A minibinder for bacterial NADH dehydrogenase

An arginine reaches out from a strand of bacterial NADH dehydrogenase, offering both a positively charged tip and a long nonpolar stem. The site around it combines strands, helices and loops, including the target's C-terminal tail. The binder is a helical protein of 65 residues. No binding measurements enter this account, and every structure and outcome is a prediction.

Target sequence: MPAPLDLTFVDELVGREGRSRESAIPILQAIQAHYGYLPDDALRRVTELTEITPAQVAGTSTFYARFRRSPVGEHIVRVCHGTACHVSGARAITEELRRQLHIRDGADTDPAGLFTIDEVACLGCCSLAPVLMVDERTAGGLTPASAYAALGAARHPEPA

Starting binder: PSPAEVMRRVMARAARYGDAELERKMRSAGEKALRGYSPEEAEKLLMMHLNFEIDRVLERRRAAQ

A model of the two together, with the target as the first chain:
């Protein structure tokens, strides 16, 4: 369902914020607040309407870690990279998940938009290390071999 | 399995829960997954996704009681 993105918001935003290069950060912040990420079409529109160049958009959007260039997937996989999990092999877990999900270099979300991997400092579950959380569900004691299956096995017990 | 068979299996399982949003999400995810993955890989991912979405439906129903 590839409906064209409604860019009316961008046109109004530029009229409000101005067209100078100094407006790049406020414009990108407002775009992300409105769309949830920085759509390529919206960014292209900004460069068409303002003095902000494609190079400046690229630099600003990548330098500020809070900016996203792609939508968040349907489920967020938080992999703990705190000290206990690091010692237990969290890096290998993350790399295996990226490989199995076919996540491209520089991306954090699989091609189907199902899972986004978020590397976090601590989940508060270090006794279960290595641990991940899918949305609100936790899976611990992971190995690289079990990590992919754990995405579906993070349990939510049935009430009695 | 063919892509059509994968979609059919996933949608049949989703339909058992009688939730229109679940079915819409699974059809959309299925179309995307079958473009990006082999049918075998897509089925694994879609069943994982379906399990999470089923749990969300069940949680909504429990909270409404």
């Amino acid at each position: 369902m590839p409906a064209p993105l409604d860019l009316t918001f961008v046109d109004e935003l530029v009229g409000r914020e101005g067209r100078s290069r100094e407006s790049a950060i406020p414009i990108l912040q407002a775009i992300q607040a409105h769309y949830g990420y920085l759509p390529d079409d919206a960014l292209r529109r900004v460069t068409e309407l303002t003095e902000i160049t494609p190079a400046q958009v690229a630099g600003t959007s990548t330098f500020y870690a809070r900016f996203r260039r792609s939508p968040v997937g349907e489920h967020i996989v938080r992999v703990c990279h705190g000290t206990a999990c690091h010692v237990s092999g969290a890096r290998a877990i993350t790399e295996e998940l990226r490989r199995q999900l076919h996540i491209r270099d520089g991306a954090d979300t699989d091609p189907a938009g199902l899972f986004t991997i978020d590397e976090v400092a601590c989940l508060g579950c270090c006794s279960l290390a290595p641990v991940l959380m899918v949305d609100e569900r936790t899976a611990g004691g992971l190995t690289p071999a079990s990590a992919y299956a754990a995405l579906g096995a993070a349990r939510h017990p049935e009430p009695a | 399995p063919s892509p059509a068979e994968v979609m059919r299996r996933v949608m049949a399982r989703a339909a058992r829960y009688g939730d229109a949003e679940l079915e819409r999400k699974m059809r959309s995810a299925g179309e995307k997954a079958l473009r990006g993955y082999s049918p075998e890989e897509a089925e694994k991912l879609l069943m994982m996704h379906l399990n999470f979405e089923i749990d969300r439906v069940l949680e909504r129903r429990r909270a409404a009681q």

Each candidate is made from the current lead, meaning the best design so far, and compared with it. The starting binder is the first lead. It has no reliable modelled position on the target, so its contacts cannot be assigned.

Candidate 1. Changing the binder's loop residue Tyr37 to Trp, together with Met48 to Ser in helix 3, gives a design that scores below the current lead. Neither design is placed well enough to compare contacts. One substitution enlarges an aromatic ring and the other swaps a long nonpolar side chain for a small polar one, and either could be responsible.

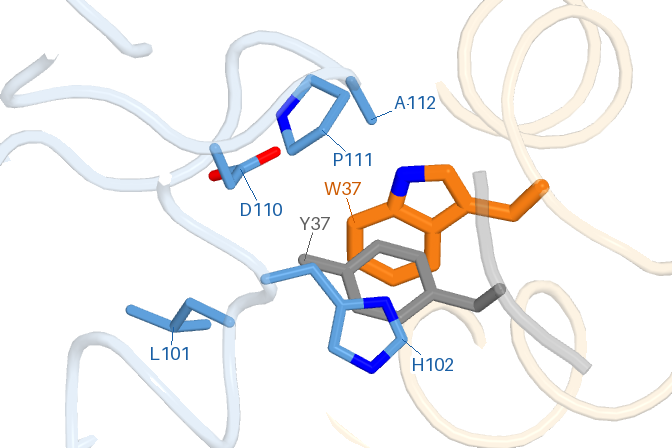
Tyr37 to Trp, with the old side chain in gray, the new one in orange, and target Leu101, His102, Asp110, Pro111 and Ala112 in blue. The close-ups each come from a single predicted structure, whose polar contacts are dashed; the text goes by what most predictions agree on, which may be fewer bonds.

Candidate 2. Glu53 to Asp and Leu58 to Phe, both in binder helix 3, leave the prediction about level. The first shortens an acidic side chain and the second makes a nonpolar one aromatic. The binder's placement remains uncertain, and neither substitution is kept.

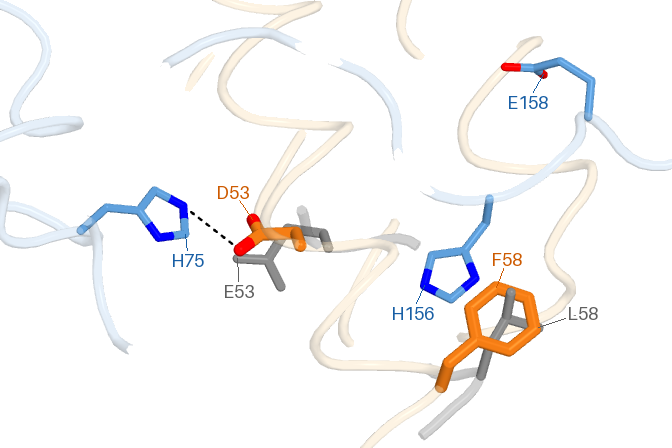
Glu53 to Asp and Leu58 to Phe, with target His75, His156 and Glu158.

Candidate 3. Arg56 to Gly, in binder helix 3, is expected to hurt. There are no dependable contacts to consult before or after. Glycine makes the backbone more flexible and generally favors helices poorly, so a less stable helix is one plausible cause. Arg56 stays.

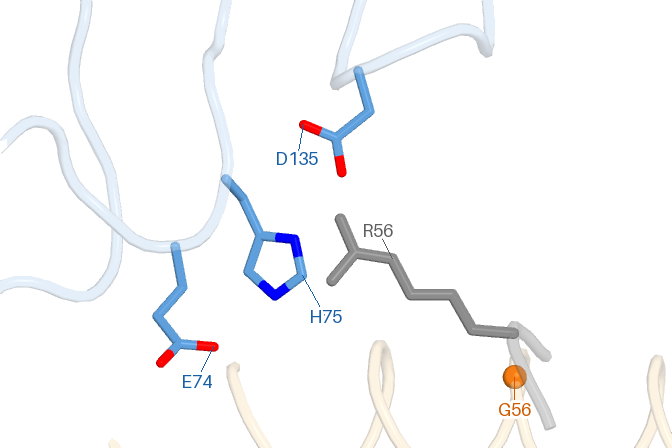
Arg56 to Gly, with target Glu74, His75 and Asp135.

Candidate 4. For Tyr37 to Asn in the binder's loop, the predicted effect is negative. The complex is still too uncertain to read. A small polar amide replaces a broad ring, which suggests that losing nonpolar surface here is costly.

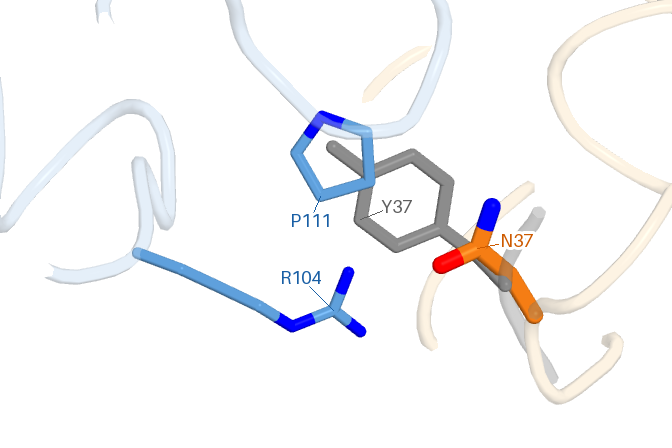
Tyr37 to Asn, with the old binder laid onto the new pose and target Arg104 and Pro111 drawn.

Candidate 5. With Ala33 to Leu in helix 2, the binder scores below the current lead. Neither version settles convincingly on the target. Both residues suit a helix, so the extra bulk may be the difficulty, though no contact confirms this.

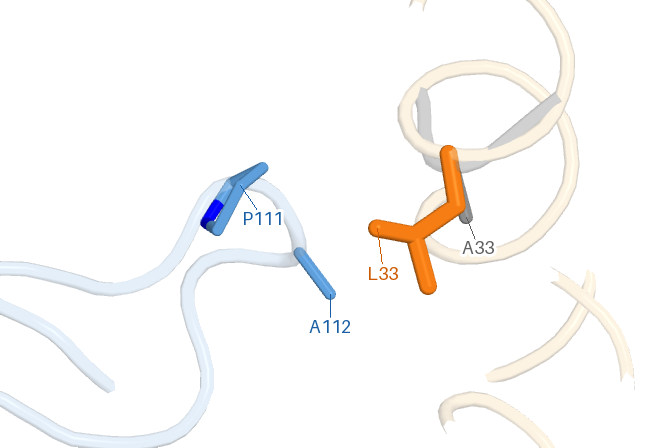
Ala33 to Leu, with the old binder superimposed on the new pose beside target Pro111 and Ala112.

Candidate 6. Lys32 to Phe in binder helix 2 and Glu41 to Asp in helix 3 are together predicted to destabilize the complex. The pair trades a positive charge for a ring and shortens the reach of an acid. With the binding geometry unresolved and neither change tested alone, the loss cannot be assigned to one of them.

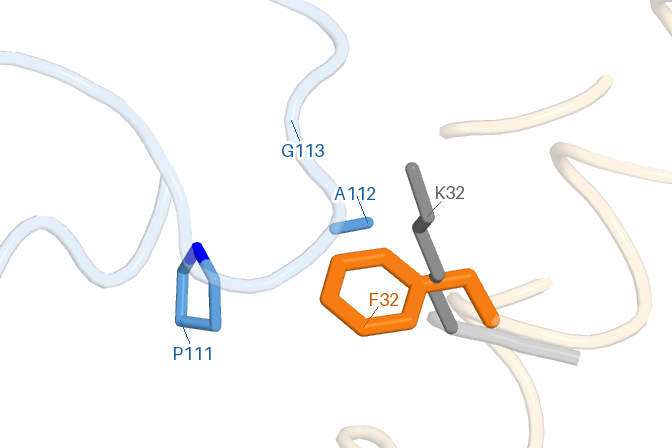
Lys32 to Phe, with target Pro111, Ala112 and Gly113.

Candidate 7. Phe52 to Tyr, in binder helix 3, has a negative predicted effect. Contacts are again unavailable for both designs. The only addition is a hydroxyl group, which could be costly if it lands in a tight or nonpolar space without a hydrogen-bond partner.

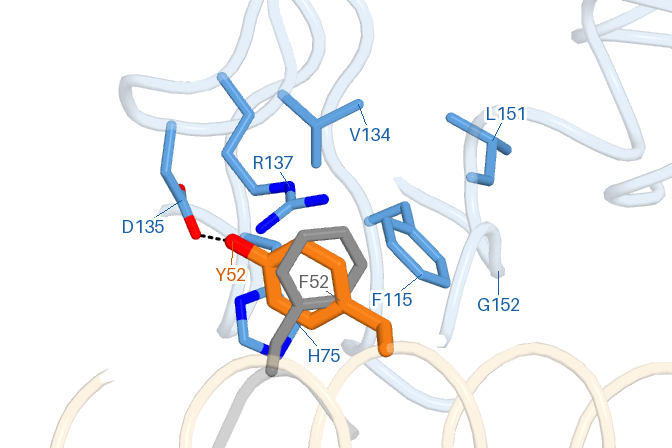
Phe52 to Tyr, with target residues including His75, Phe115, Val134, Arg137 and Leu151.

Candidate 8. Changing the binder's loop residue Tyr37 to Val makes little predicted difference. This candidate can be placed on the target, with Val37 resting against target Pro111. Since valine is tolerated and asparagine is not, nonpolar character may matter more here than the ring itself. The starting binder remains the current lead.

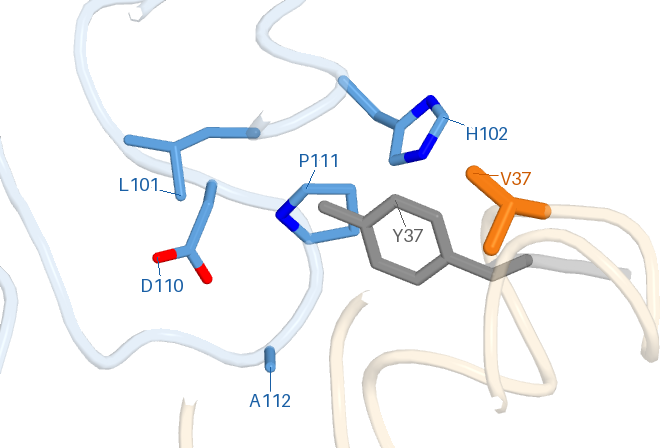
Tyr37 to Val, with target Leu101, His102, Asp110, Pro111 and Ala112.

Candidate 9. Met48 to Phe, in binder helix 3, is predicted to stabilize the complex greatly. Where the current lead has no well-defined position, this design sets Phe48 against target Phe115, Tyr148, Leu151 and Gly152. That patch is largely nonpolar, and glycine's lack of a side chain allows a close approach. A rigid ring plausibly anchors this version of the binder better than flexible methionine does. The candidate becomes the current lead.

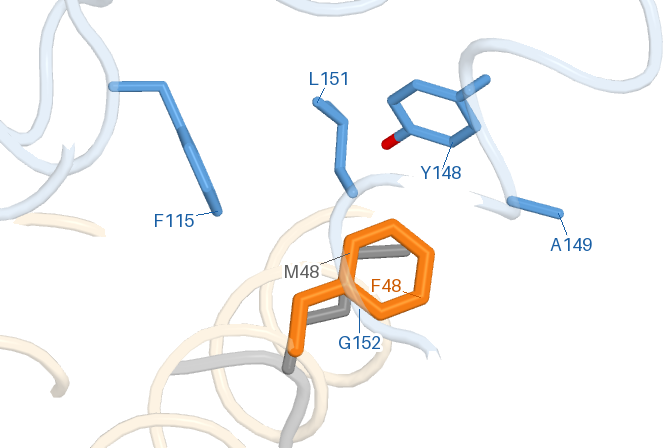
Met48 to Phe, with target Phe115, Tyr148, Ala149, Leu151 and Gly152.

Candidate 10. Asp55 to Tyr, in binder helix 3, scores far below the current lead. Asp55 lies against target Arg137, Arg155 and His156, forming a salt bridge with Arg137, the strand arginine, and a hydrogen bond to His156. With tyrosine, the binder no longer has a dependable placement. A compact negative group appears well matched to this basic patch, whereas a bulky neutral ring cannot supply the charge pairing. Asp55 is retained.

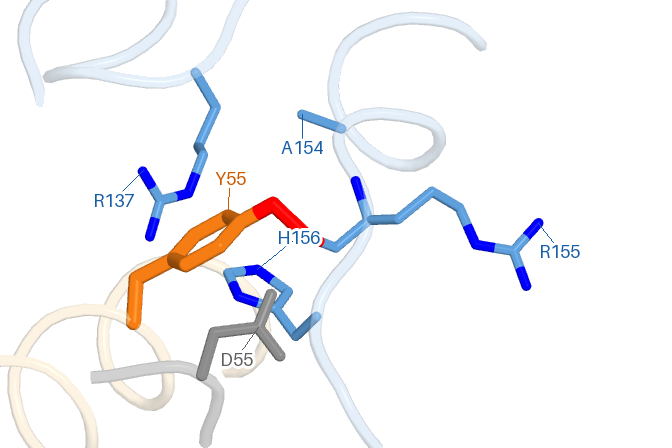
Asp55 to Tyr, with target Arg137, Ala154, Arg155 and His156.

Candidate 11. The predicted effect of Ile54 to Leu, in binder helix 3, is negative. Both side chains touch target His156. Elsewhere, binder Arg16 gains a salt bridge with target Glu158, binder Glu53 meets target His75, and binder Arg56 hydrogen-bonds to the backbone of target Glu74, while binder Asn51 loses contact with His156. These changes do not readily explain the result, and they show that added contacts need not mean a better design.

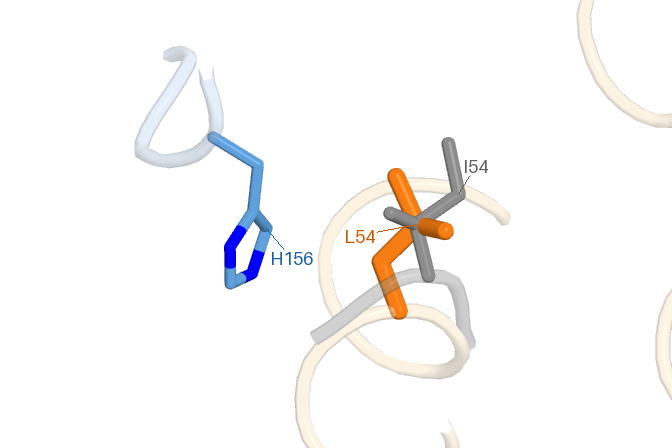
Ile54 to Leu, with target His156.

Candidate 12. Ile54 to His, at the same binder position, is expected to hurt. Isoleucine leans on target His156, but histidine finds no lasting partner. Binder Arg16 and Asn51 lose their hydrogen bonds to the target backbone at Pro159 and Gly152, respectively, and Asn51 also leaves target Ala154. In exchange, binder Leu45 reaches target Phe115 and binder Arg56 bonds to the backbone of target Glu74. As leucine also falls short, isoleucine's particular shape may help seat the helix beside the target's tail. Ile54 stays.

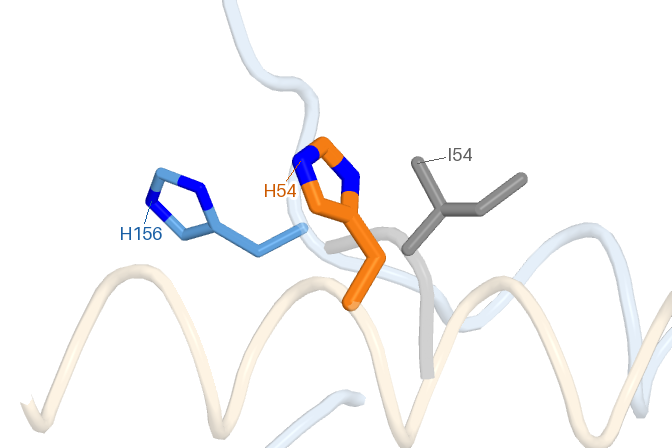
Ile54 to His, with target His156.

Candidate 13. With Phe52 to Leu in helix 3, the binder scores above the current lead. Phe52 contacts target His75, Val134, Arg137 and Leu151, and leucine keeps this arrangement except that Phe115 replaces Leu151. Binder Phe48 now reaches target Ala149, and binder Glu53 touches and hydrogen-bonds to target His75, although binder Asn51 parts from target His156. The smaller, branched side chain may fit more comfortably against the target's strands. Leu52 joins Phe48 in the current lead.

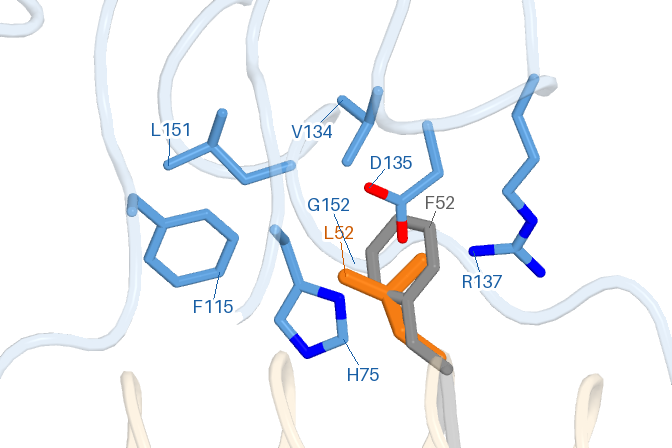
Phe52 to Leu, with target residues including His75, Phe115, Val134, Arg137 and Leu151.

Candidate 14. Leu52 to Asp, in binder helix 3, is predicted to destabilize the complex severely. Leucine nestles among target His75, Phe115, Val134 and Arg137, while the aspartate variant cannot be positioned reliably. An acid might seem attractive so near an arginine, but the cost of shedding its water beside Phe115 and Val134, along with the lost nonpolar packing, probably outweighs that attraction. Leu52 is kept.

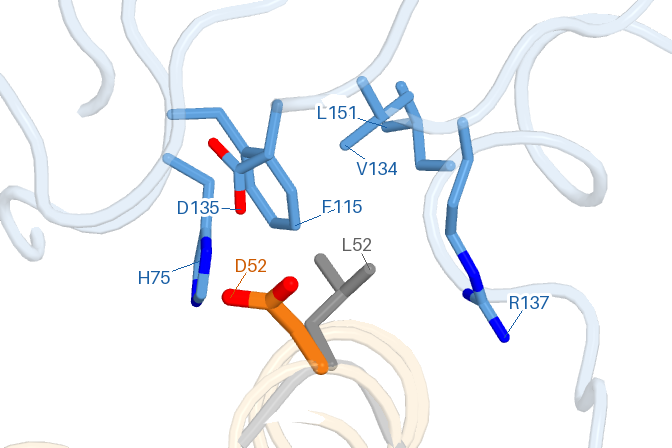
Leu52 to Asp, with the variant laid onto the earlier design's pose among target His75, Phe115, Val134, Asp135, Arg137 and Leu151.

Candidate 15. Gly36 to Tyr in binder helix 2, combined with Phe48 to Met in helix 3, is expected to help. Gly36 only grazes target His102, whereas Tyr36 rests on target Pro111, and aromatic rings often pair well with proline. Met48 keeps target Tyr148 and Gly152 but gives up Ala149 and Leu151. Binder Asn51 gains a backbone hydrogen bond to target Arg137 and contact with Ala153. Binder Leu45 and Ile54 leave target Leu101 and His156, respectively, and binder Glu53 loses its hydrogen bond to target His75. Neither substitution can take the credit alone, but phenylalanine at 48 is evidently dispensable in this setting. Both changes pass into the current lead.

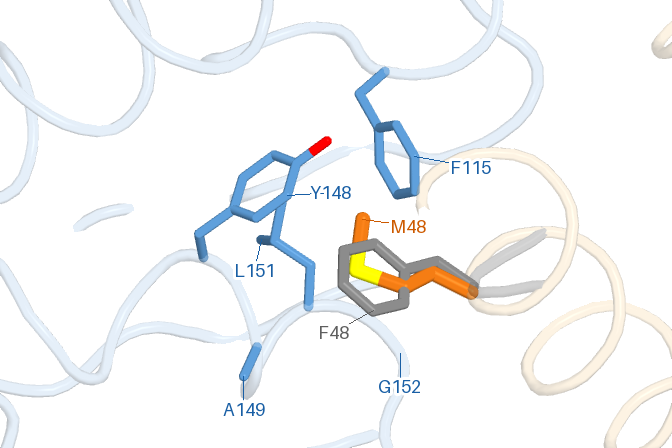
Phe48 to Met, with target Phe115, Tyr148, Ala149, Leu151 and Gly152.

Candidate 16. Arg56 to Glu, in binder helix 3, scores about the same as the current lead. Arginine forms a salt bridge with target Asp135 and a hydrogen bond to the backbone of target Glu74. Glutamate makes no persistent contact, and binder Asn51 loses its backbone bond to target Arg137, so the contacts do not explain the even result. Glutamate favors helices and glycine, which scores lower in the starting binder, does not, hinting that this position mainly supports the helix. Arg56 remains.

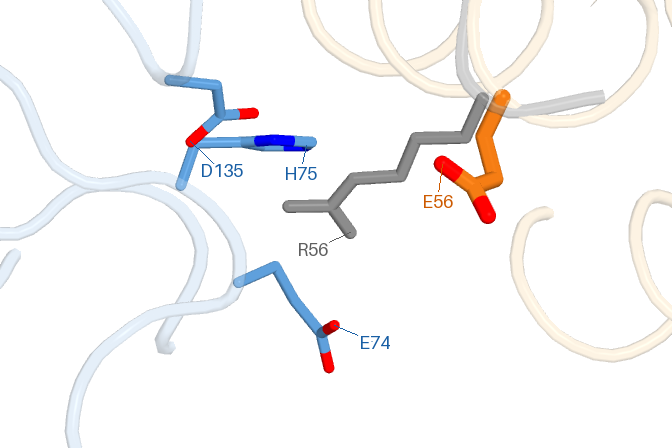
Arg56 to Glu, with target Glu74, His75 and Asp135.

The best design overall is candidate 15, which scores far above the starting binder and has a confidently predicted interface. Because position 48 returns to methionine, it differs from the start only by Gly36 to Tyr and Phe52 to Leu.

Final binder: PSPAEVMRRVMARAARYGDAELERKMRSAGEKALRYYSPEEAEKLLMMHLNLEIDRVLERRRAAQ

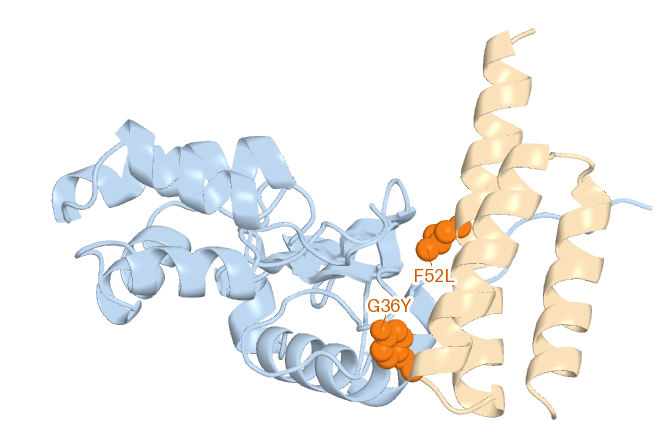
The whole final complex, with the target in pale blue, the binder in pale orange and the side chains that differ from the start as orange spheres.

The predictions favor a binder whose third helix carries the core of the interface. They prefer leucine at binder position 52, against target His75, Phe115, Val134 and Arg137, and aspartate at 55, paired with target Arg137 and His156. Binder position 48 suits a sizeable nonpolar side chain facing target Tyr148 and Gly152. Phenylalanine is strongly favored there in the starting sequence, while methionine serves alongside Tyr36 and Leu52. At binder position 54, isoleucine is preferred to leucine or histidine.

At the edges of the modelled interface, binder Tyr36 and Tyr37 cover target Pro111, and position 37 appears to need some nonpolar surface. Binder Arg13 and Arg16 pair with target Glu158, though no substitution tests their value. The predictions argue against glycine at binder position 56, leucine at 33, asparagine at 37 and tyrosine at 52. They argue most strongly against putting an acid at the nonpolar position 52 or replacing the acid at 55 with a bulky neutral ring.